# Minibinder design against UPF0179 protein ENL31_00475

The target is the archaeal UPF0179 protein ENL31_00475.

Target sequence: MITLIGQSLAKEGFEFQYRGPLLECRSCKLKNVCFNLDEGKWYRITKVRDKEHECKIHEGGKVVTVEVEEIPVPIAISTKNVVEGETIAYKPINCKEYACEYYHFCHPLGLRDGFKIKIVKVVDNIECKGNKKNLKKVLVTW

Starting binder: GVEVFEFDDYKSLKKFLNKNFKKVAKELSTFRIPYLKEEDKNGITSYYVFEEGDKLFLNIIRN

Computed backbone of the complex, before any changes:
Amino acid sequence: MITLIGQSLAKEGFEFQYRGPLLECRSCKLKNVCFNLDEGKWYRITKVRDKEHECKIHEGGKVVTVEVEEIPVPIAISTKNVVEGETIAYKPINCKEYACEYYHFCHPLGLRDGFKIKIVKVVDNIECKGNKKNLKKVLVTW
Amino acid sequence: GVEVFEFDDYKSLKKFLNKNFKKVAKELSTFRIPYLKEEDKNGITSYYVFEEGDKLFLNIIRN
């Protein structure tokens, strides 16, 4: 799949999370290429193409055409037992610790209550300072 | 360690980033890519920009 990324980030193997388009970009002639990714998903650049375009938003004033693949998303889940390959219903973690180093894993962009997610890999246990038990970092797809 | 910064709007976030984190400022201030990771001789620094309520946050996580 193809998208545009800021020239300074256009490097084969670069991994990023996509939030979505900015309001300033709605009138841009390139929007159909820039807006073609899914919110909260992670991507890896597999190829950098030679084609450049002007862009007022990105570093250096230019975007570059890149090929990307969707990759598993790192999130936190609270469960006693997790099995790689299992599909579960996502359950949001109700935590308001904005200064937590794990905040982004506990509040994954783009996932909602009840979404079916596949556990691709169990990465690590997360030691939660806020009394959440059995917190695990996992890689998921949906 | 984690450093956390709170902002009332995107304008103040952009100003802060341009003053203090110039190398990553423009991409983070787009909010299109809410996460950047840098690796150097001292380790890995991760930057996260997110919204909660009517506030914006920048978390900087150093390993």

All structures and binding outcomes here were predicted by computation, and none was measured.

Design 1. For this binder, Val2Gly/Lys26Ala/Arg32Glu/Phe57Leu was predicted to hinder binding. The variant could not be placed reliably on the target. In the starting binder, the loop residue Arg32 hydrogen-bonded to the target's His58 and the backbones of Arg19 and Cys34. Reversing its charge may have been costly, but the other edits also shortened side chains that touched the target.

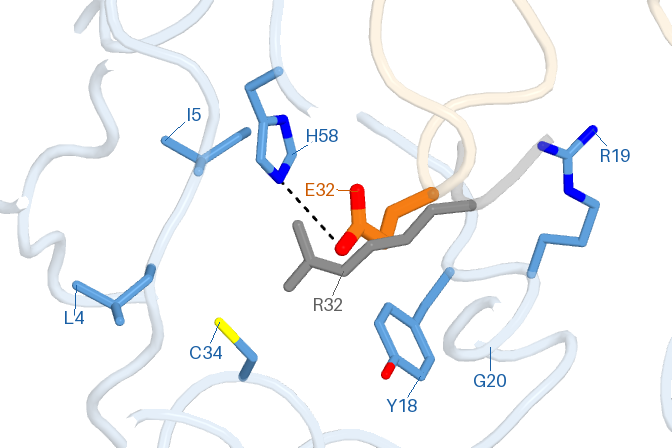
Arg32Glu near the target's Arg19, Cys34 and His58, with the old side chain gray, the new one orange and target residues blue. Only one of the repeated predictions is pictured each time, with dashes for its possible hydrogen bonds; the text goes by what most predictions agree on, which may be fewer bonds.

Design 2. The Thr30Ser/Phe57Tyr mutant was expected to bind about as avidly as the starting binder, which was retained. Thr30, in helix 2, had rested against the target's Ile57, whereas serine, a methyl group smaller, only grazed Ile57 and Leu22. In strand 4, tyrosine preserved the aromatic contact with the target's Tyr98.

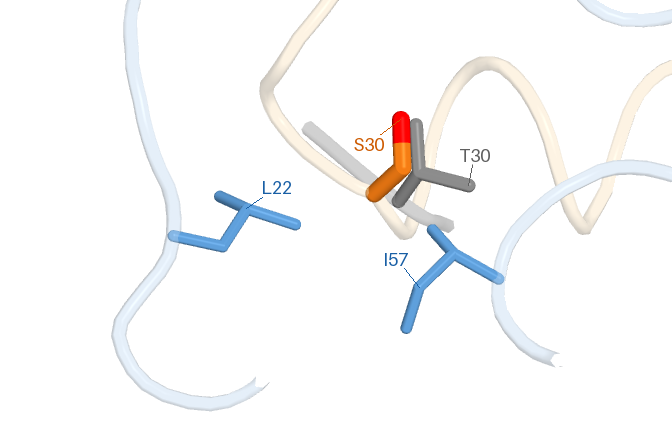
Thr30Ser beside the target's Leu22 and Ile57.

Design 3. With Glu27Leu/Glu52Asp, predicted affinity stayed about where it was, and neither edit was kept. Leu27, in helix 2, still touched the target's Leu9 but lacked glutamate's hydrogen bonds to His58 and the Glu59 backbone. In strand 3, Asp52 traded a hydrogen bond to the target's Tyr103 for one to Tyr98 and a salt bridge with Lys96. Loss and gain may have cancelled.

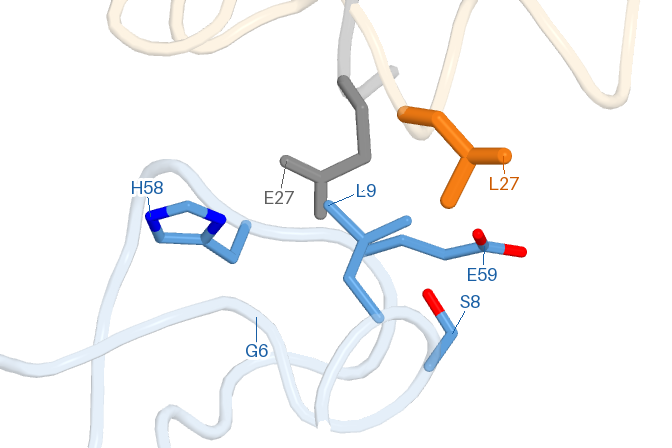
Glu27Leu with the target's Leu9, His58 and Glu59.

Design 4. Val4Ala/Glu27Asp/Phe57Trp was computed to be roughly binding-neutral and was not adopted. Ala4, in strand 1, still reached the target's Ala99. The shorter Asp27 stayed against the target's Leu9 and hydrogen-bonded to Ser8 instead of His58 and Glu59. Trp57 lay against the target's Tyr98, suggesting room for a larger ring.

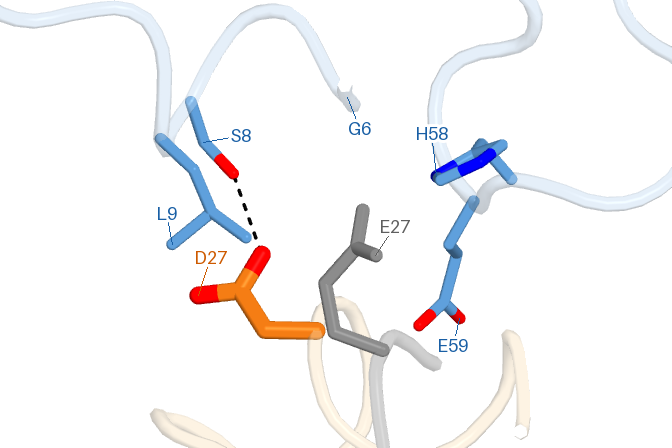
Glu27Asp with the target's Ser8, Leu9, His58 and Glu59.

Design 5. The Glu27Gln/Phe31Leu/Arg32His/Asn59Asp mutant was predicted to bind less avidly than the starting binder. No dependable complex emerged. Histidine lacks the reach of Arg32, and aspartate lacks the amide with which Asn59, in strand 4, could donate a hydrogen bond to the target's Tyr98 backbone. Either might have mattered, as might the edits at 27 and 31.

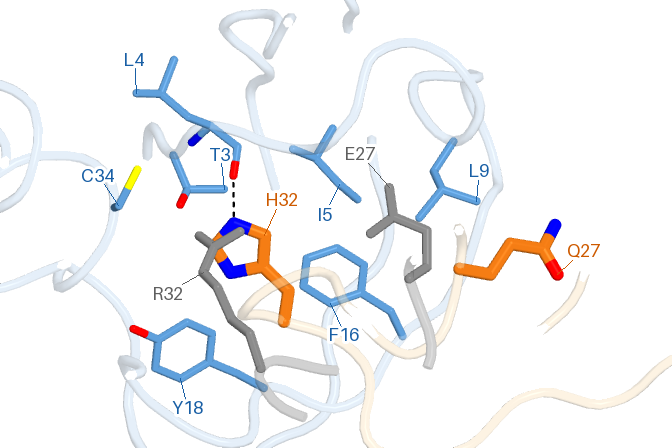
Arg32His and Glu27Gln near the target's Leu9, Phe16, Tyr18 and Cys34.

Design 6. With Lys14Phe/Ile33Phe/Leu36Phe/Tyr48His, predicted affinity fell, and the binding geometry became uncertain. Lys14, in helix 1, had no stable target contact. Ile33, in the loop, had nestled against the target's Ile5 and Phe16, and Leu36, in strand 2, against Leu9 and Phe14. Rigid rings may have crowded this hydrophobic patch, although Tyr48, beside the target's His104, changed too.

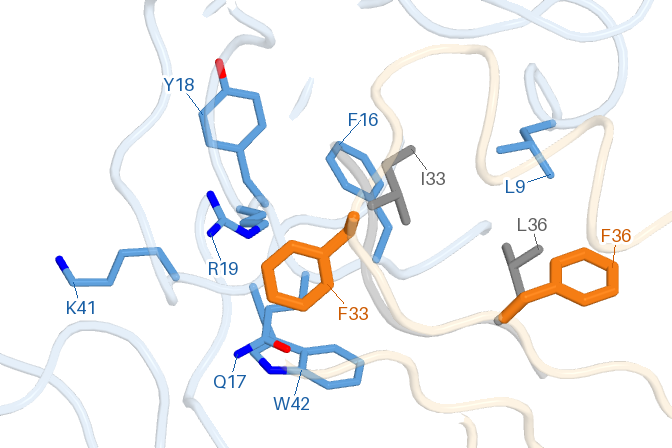
Ile33Phe and Leu36Phe, overlaid on the earlier pose, near the target's Leu9, Phe16 and Trp42.

Design 7. Arg32Gln/Phe57Pro was predicted to hinder binding, and the model found no convincing placement. Glutamine can hydrogen-bond but is shorter than arginine and uncharged. Proline removed the ring facing the target's Tyr98 and, lacking a backbone NH, may also have disrupted the binder's strand 4.

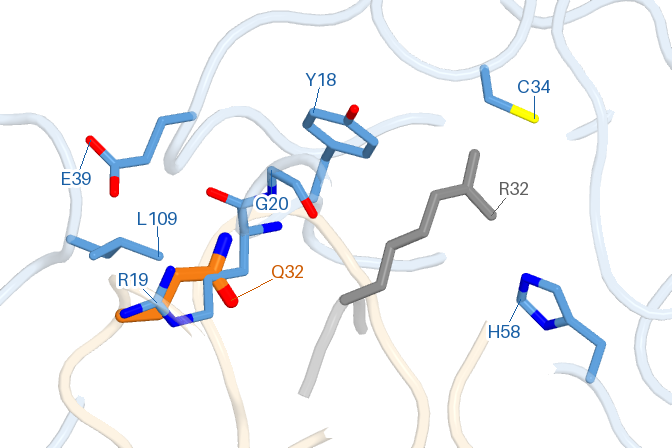
Arg32Gln, overlaid on the earlier pose, near the target's Arg19, Cys34 and His58.

Design 8. The Arg32Gln/Tyr48Gln/Phe50Tyr/Glu51Gln mutant was expected to bind less avidly than the starting binder. Its position on the target was unresolved. Besides Arg32, it altered strand 3, where Tyr48 had met the target's His104 and Phe50 had met Tyr98 and Tyr103, while Glu51 had no lasting partner. Disturbing both the loop and this aromatic cluster may have been too much.

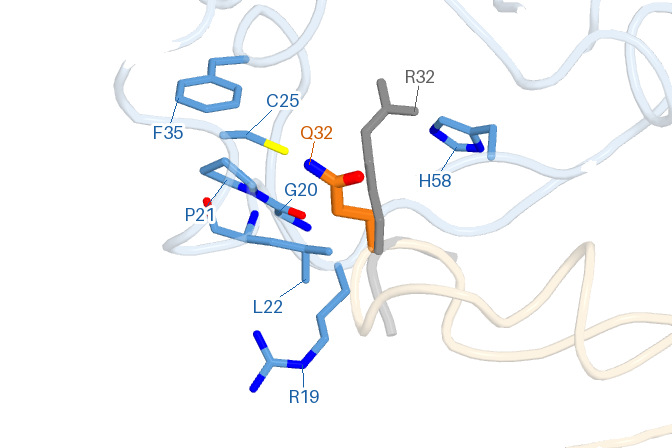
Arg32Gln, overlaid on the earlier pose, near the target's Arg19, Leu22 and His58.

Design 9. With Phe31Tyr/Tyr48Leu, computed affinity dropped, again without a trustworthy complex. Phe31, in the loop, had leaned on the target's Arg19, and tyrosine added only a hydroxyl. Leu48 removed the ring next to the target's His104, arguably the larger change, but the effects could not be separated.

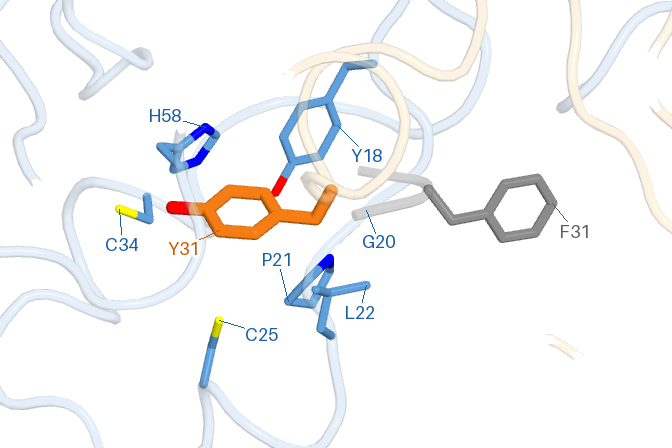
Phe31Tyr, overlaid on the earlier pose, near the target's Tyr18, Gly20 and Leu22.

Design 10. Lys26Arg/Glu27Asp/Phe50Trp/Asn59Gly was predicted to weaken binding and gave no reliable docking. Arg26 kept a positive charge in helix 2, where lysine had faced the target's His58 and Glu59, and Asp27 had been tolerated in design 4. Suspicion therefore fell more on Trp50, bulky for a site beside the target's Tyr98 and Tyr103, and on Gly59, which removed a hydrogen-bonding side chain.

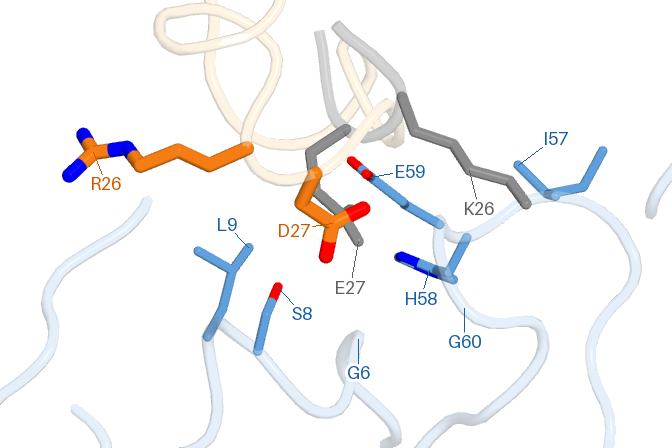
Glu27Asp and Lys26Arg near the target's Ser8, Leu9, His58 and Glu59.

Design 11. The Phe31Leu/Tyr48Arg mutant was modelled as binding less avidly than the starting binder, still the best design so far. No bound arrangement was credible. Both edits removed rings, one beside the target's Arg19 and one beside His104, and a flexible, charged arginine was probably a poor substitute for the flat face of Tyr48.

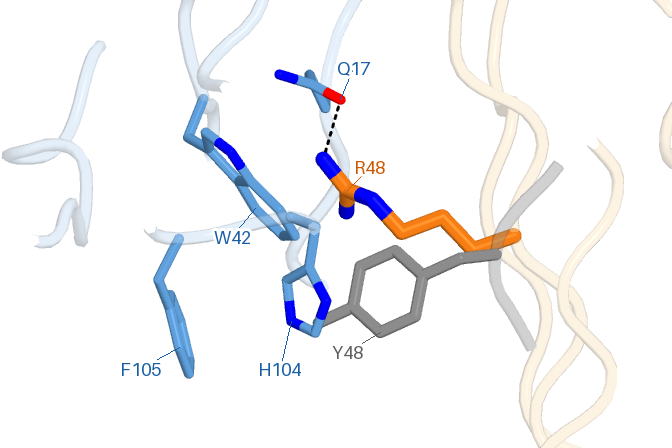
Tyr48Arg near the target's Gln17, Trp42 and His104.

Design 12. With Lys26Asp/Pro34Ala/Asn59Gln, predicted affinity rose, and this became the best design so far. Lys26 had merely touched the target's His58 and Glu59, but Asp26 added hydrogen bonds to His58 and the Glu59 backbone, while the binder's Glu27 shifted toward the target's Gly6 backbone. In strand 2, Ala34 supplied the backbone NH that proline lacks, and both it and Tyr35 paired backbone to backbone with the target's Gln17. The longer Gln59 bonded to the target's backbone at Cys100 as well as Tyr98. Each edit plausibly contributed.

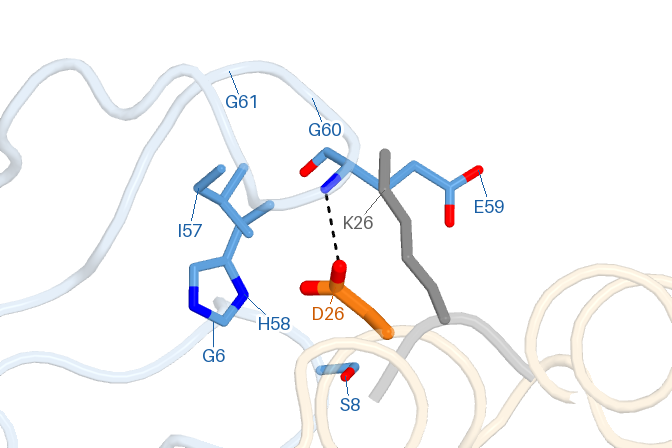
Lys26Asp beside the target's Ile57, His58 and Glu59.

Design 13. Tyr10Lys/Phe31Met/Leu36Met/Glu52Asp was predicted to help binding relative to design 12, and all its edits were carried forward. In helix 1, where Tyr10 had no steady partner, lysine formed a salt bridge with the target's Glu24. Met31 stayed against the target's Arg19 and gained a hydrogen bond to it through the binder's backbone. Leu36 had come to only skim the target, whereas flexible Met36 settled against Leu9 and Phe14. Asp52 again engaged the target's Lys96 and Tyr98, though its neutral showing in design 3 cautioned against crediting it alone.

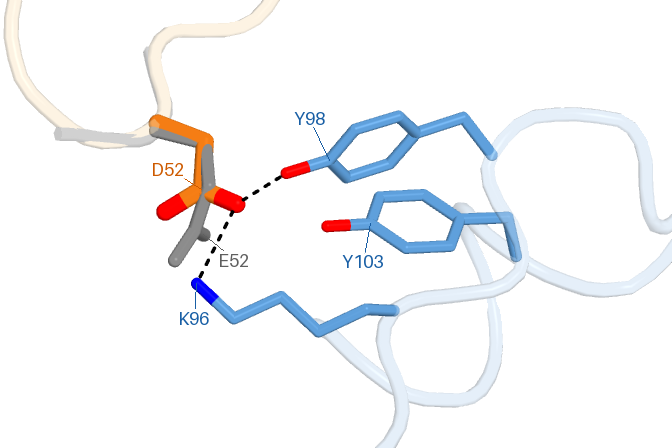
Glu52Asp with the target's Lys96, Tyr98 and Tyr103.

Design 14. The Asn18Lys/Leu56Ile mutant was expected to bind more avidly than design 13 and replaced it as the best design so far. Asn18, in helix 1, had scarcely reached the target's Glu59, but the longer, positive lysine formed a salt bridge with it. Position 56, in strand 4, had no persistent target contact before or after. The salt bridge was thus the likelier cause, although Ile56 could have acted through the binder's fold.

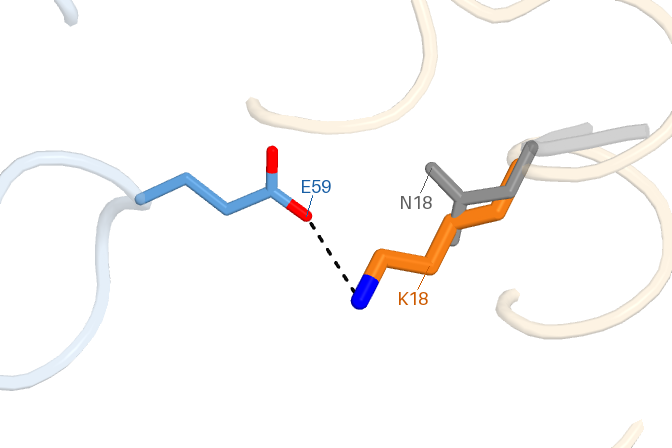
Asn18Lys and the target's Glu59.

Design 15. With Arg32Trp/Phe50Tyr, predicted affinity fell below that of design 14, which was retained. Arg32 had been hydrogen-bonding to the target's Thr3 and the backbones of Leu4 and Cys34. Tryptophan kept the backbone pairing with the target's Arg19 and touched Ile5, Phe16, Tyr18, Leu22 and His58, but lost those side-chain bonds. Tyr50 exchanged packing against the target's Tyr98 for a bond to its backbone, and the binder's Lys10 lost its salt bridge. Added hydrophobic contact apparently could not replace the polar network.

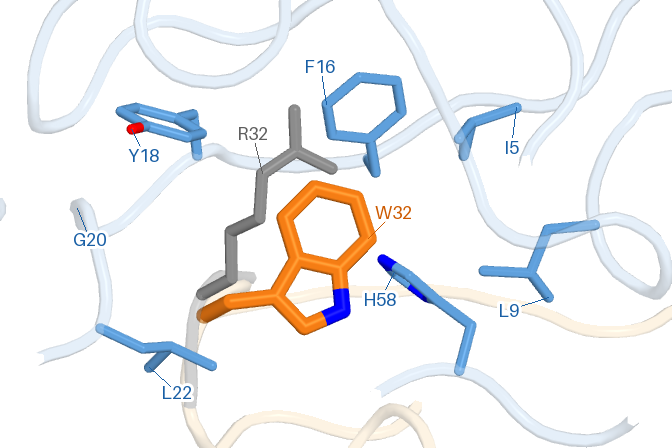
Arg32Trp among the target's Ile5, Phe16, Tyr18, Leu22 and His58.

Design 16. Asp26Gln/Ala34His was predicted to hinder binding severely compared with design 14. Gln26 remained against the target's His58 and Glu59 but hydrogen-bonded to neither. His34 bonded to the target's Arg19 and touched Leu109, yet both it and the binder's Tyr35 lost their backbone pairing with the target's Gln17. The larger side chain may have pried the strands apart.

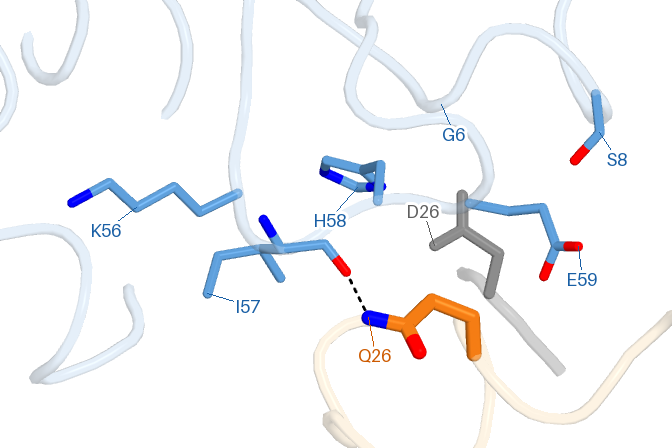
Asp26Gln beside the target's Ile57, His58 and Glu59.

Design 17. The Thr30Trp/Tyr48Leu mutant was expected to bind less avidly than design 14. Trp30 extended beyond the target's Ile57 to Leu22 and Glu24 and bonded to the Ile57 backbone, but the binder's Asp26 lost its bond to the target's His58. Leu48 kept contact with the target's His104 and lost Tyr103. A shifted helix or a thinner aromatic cluster may have outweighed the gains.

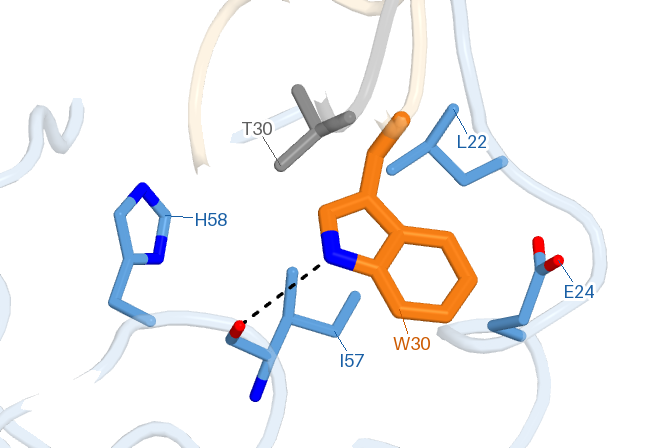
Thr30Trp with the target's Leu22, Glu24, Ile57 and His58.

Design 18. With Asp26Leu/Met31Phe, predicted affinity fell far below that of design 14. Phe31 made the same contacts with the target's Arg19 as methionine had. Leu26, whose side chain cannot hydrogen-bond, touched only the target's Glu59, and the binder's Lys10 and Lys18 both lost their salt bridges. Together with design 16, this suggested that Asp26 helped hold the helices in position.

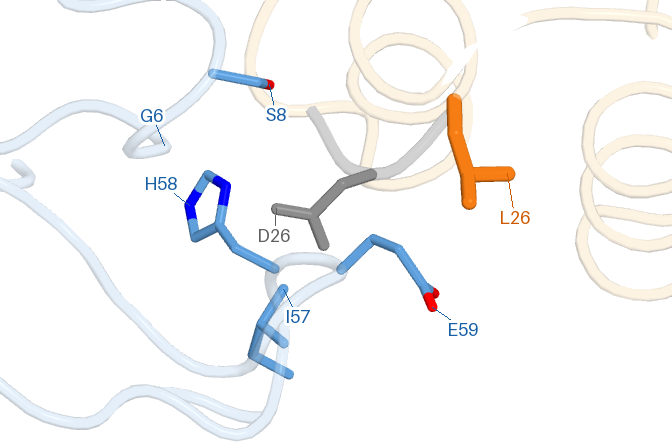
Asp26Leu beside the target's Ile57, His58 and Glu59.

Design 14 was the best overall, combining the edits of designs 12, 13 and 14. Its interface was modelled with confidence, and it was predicted to bind far better than the starting binder.

Final binder: GVEVFEFDDKKSLKKFLKKNFKKVADELSTMRIAYMKEEDKNGITSYYVFEDGDKIFLQIIRN

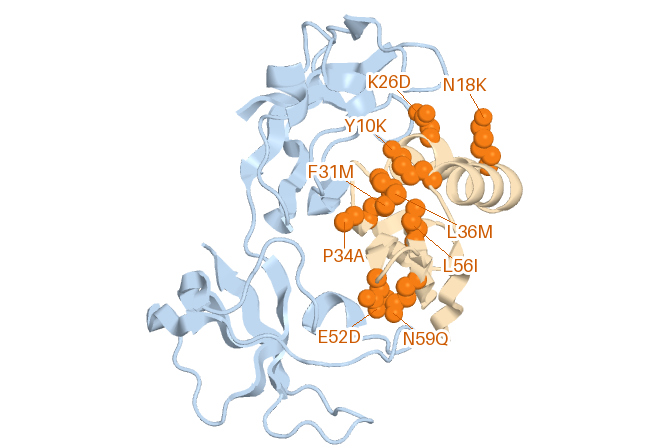
The final complex, with the target pale blue, the binder pale orange and side chains that differ from the start as orange spheres.

Because edits always came in groups, preferences at single positions remained inferences. At the centre of the interface, the predictions favored binder Arg32, for its hydrogen bonds to the target's Thr3, Leu4 and Cys34, and a small, non-proline residue at 34, allowing backbone pairing with the target's Gln17. Binder Ile33 and Met36 suited the hydrophobic patch around the target's Leu9, Phe14 and Phe16.

On the binder's helices, the predictions favored Asp26, a short hydrogen-bond acceptor facing the target's His58 and Glu59, and lysines at 10 and 18, reaching the target's Glu24 and Glu59. On its sheet, they favored Tyr48, Phe50 and an aromatic residue at 57 against the target's Tyr98, Tyr103 and His104. Beside these, binder Asp52 paired with the target's Lys96, and binder Gln59 with the backbone of the target's Tyr98 and Cys100.

The predictions argued against replacing binder Arg32 or Tyr48, enlarging Phe50, or putting histidine at 34 or phenylalanine at 33 and 36. Above all, they argued for keeping Asp26, whose replacement accompanied both of the largest predicted losses.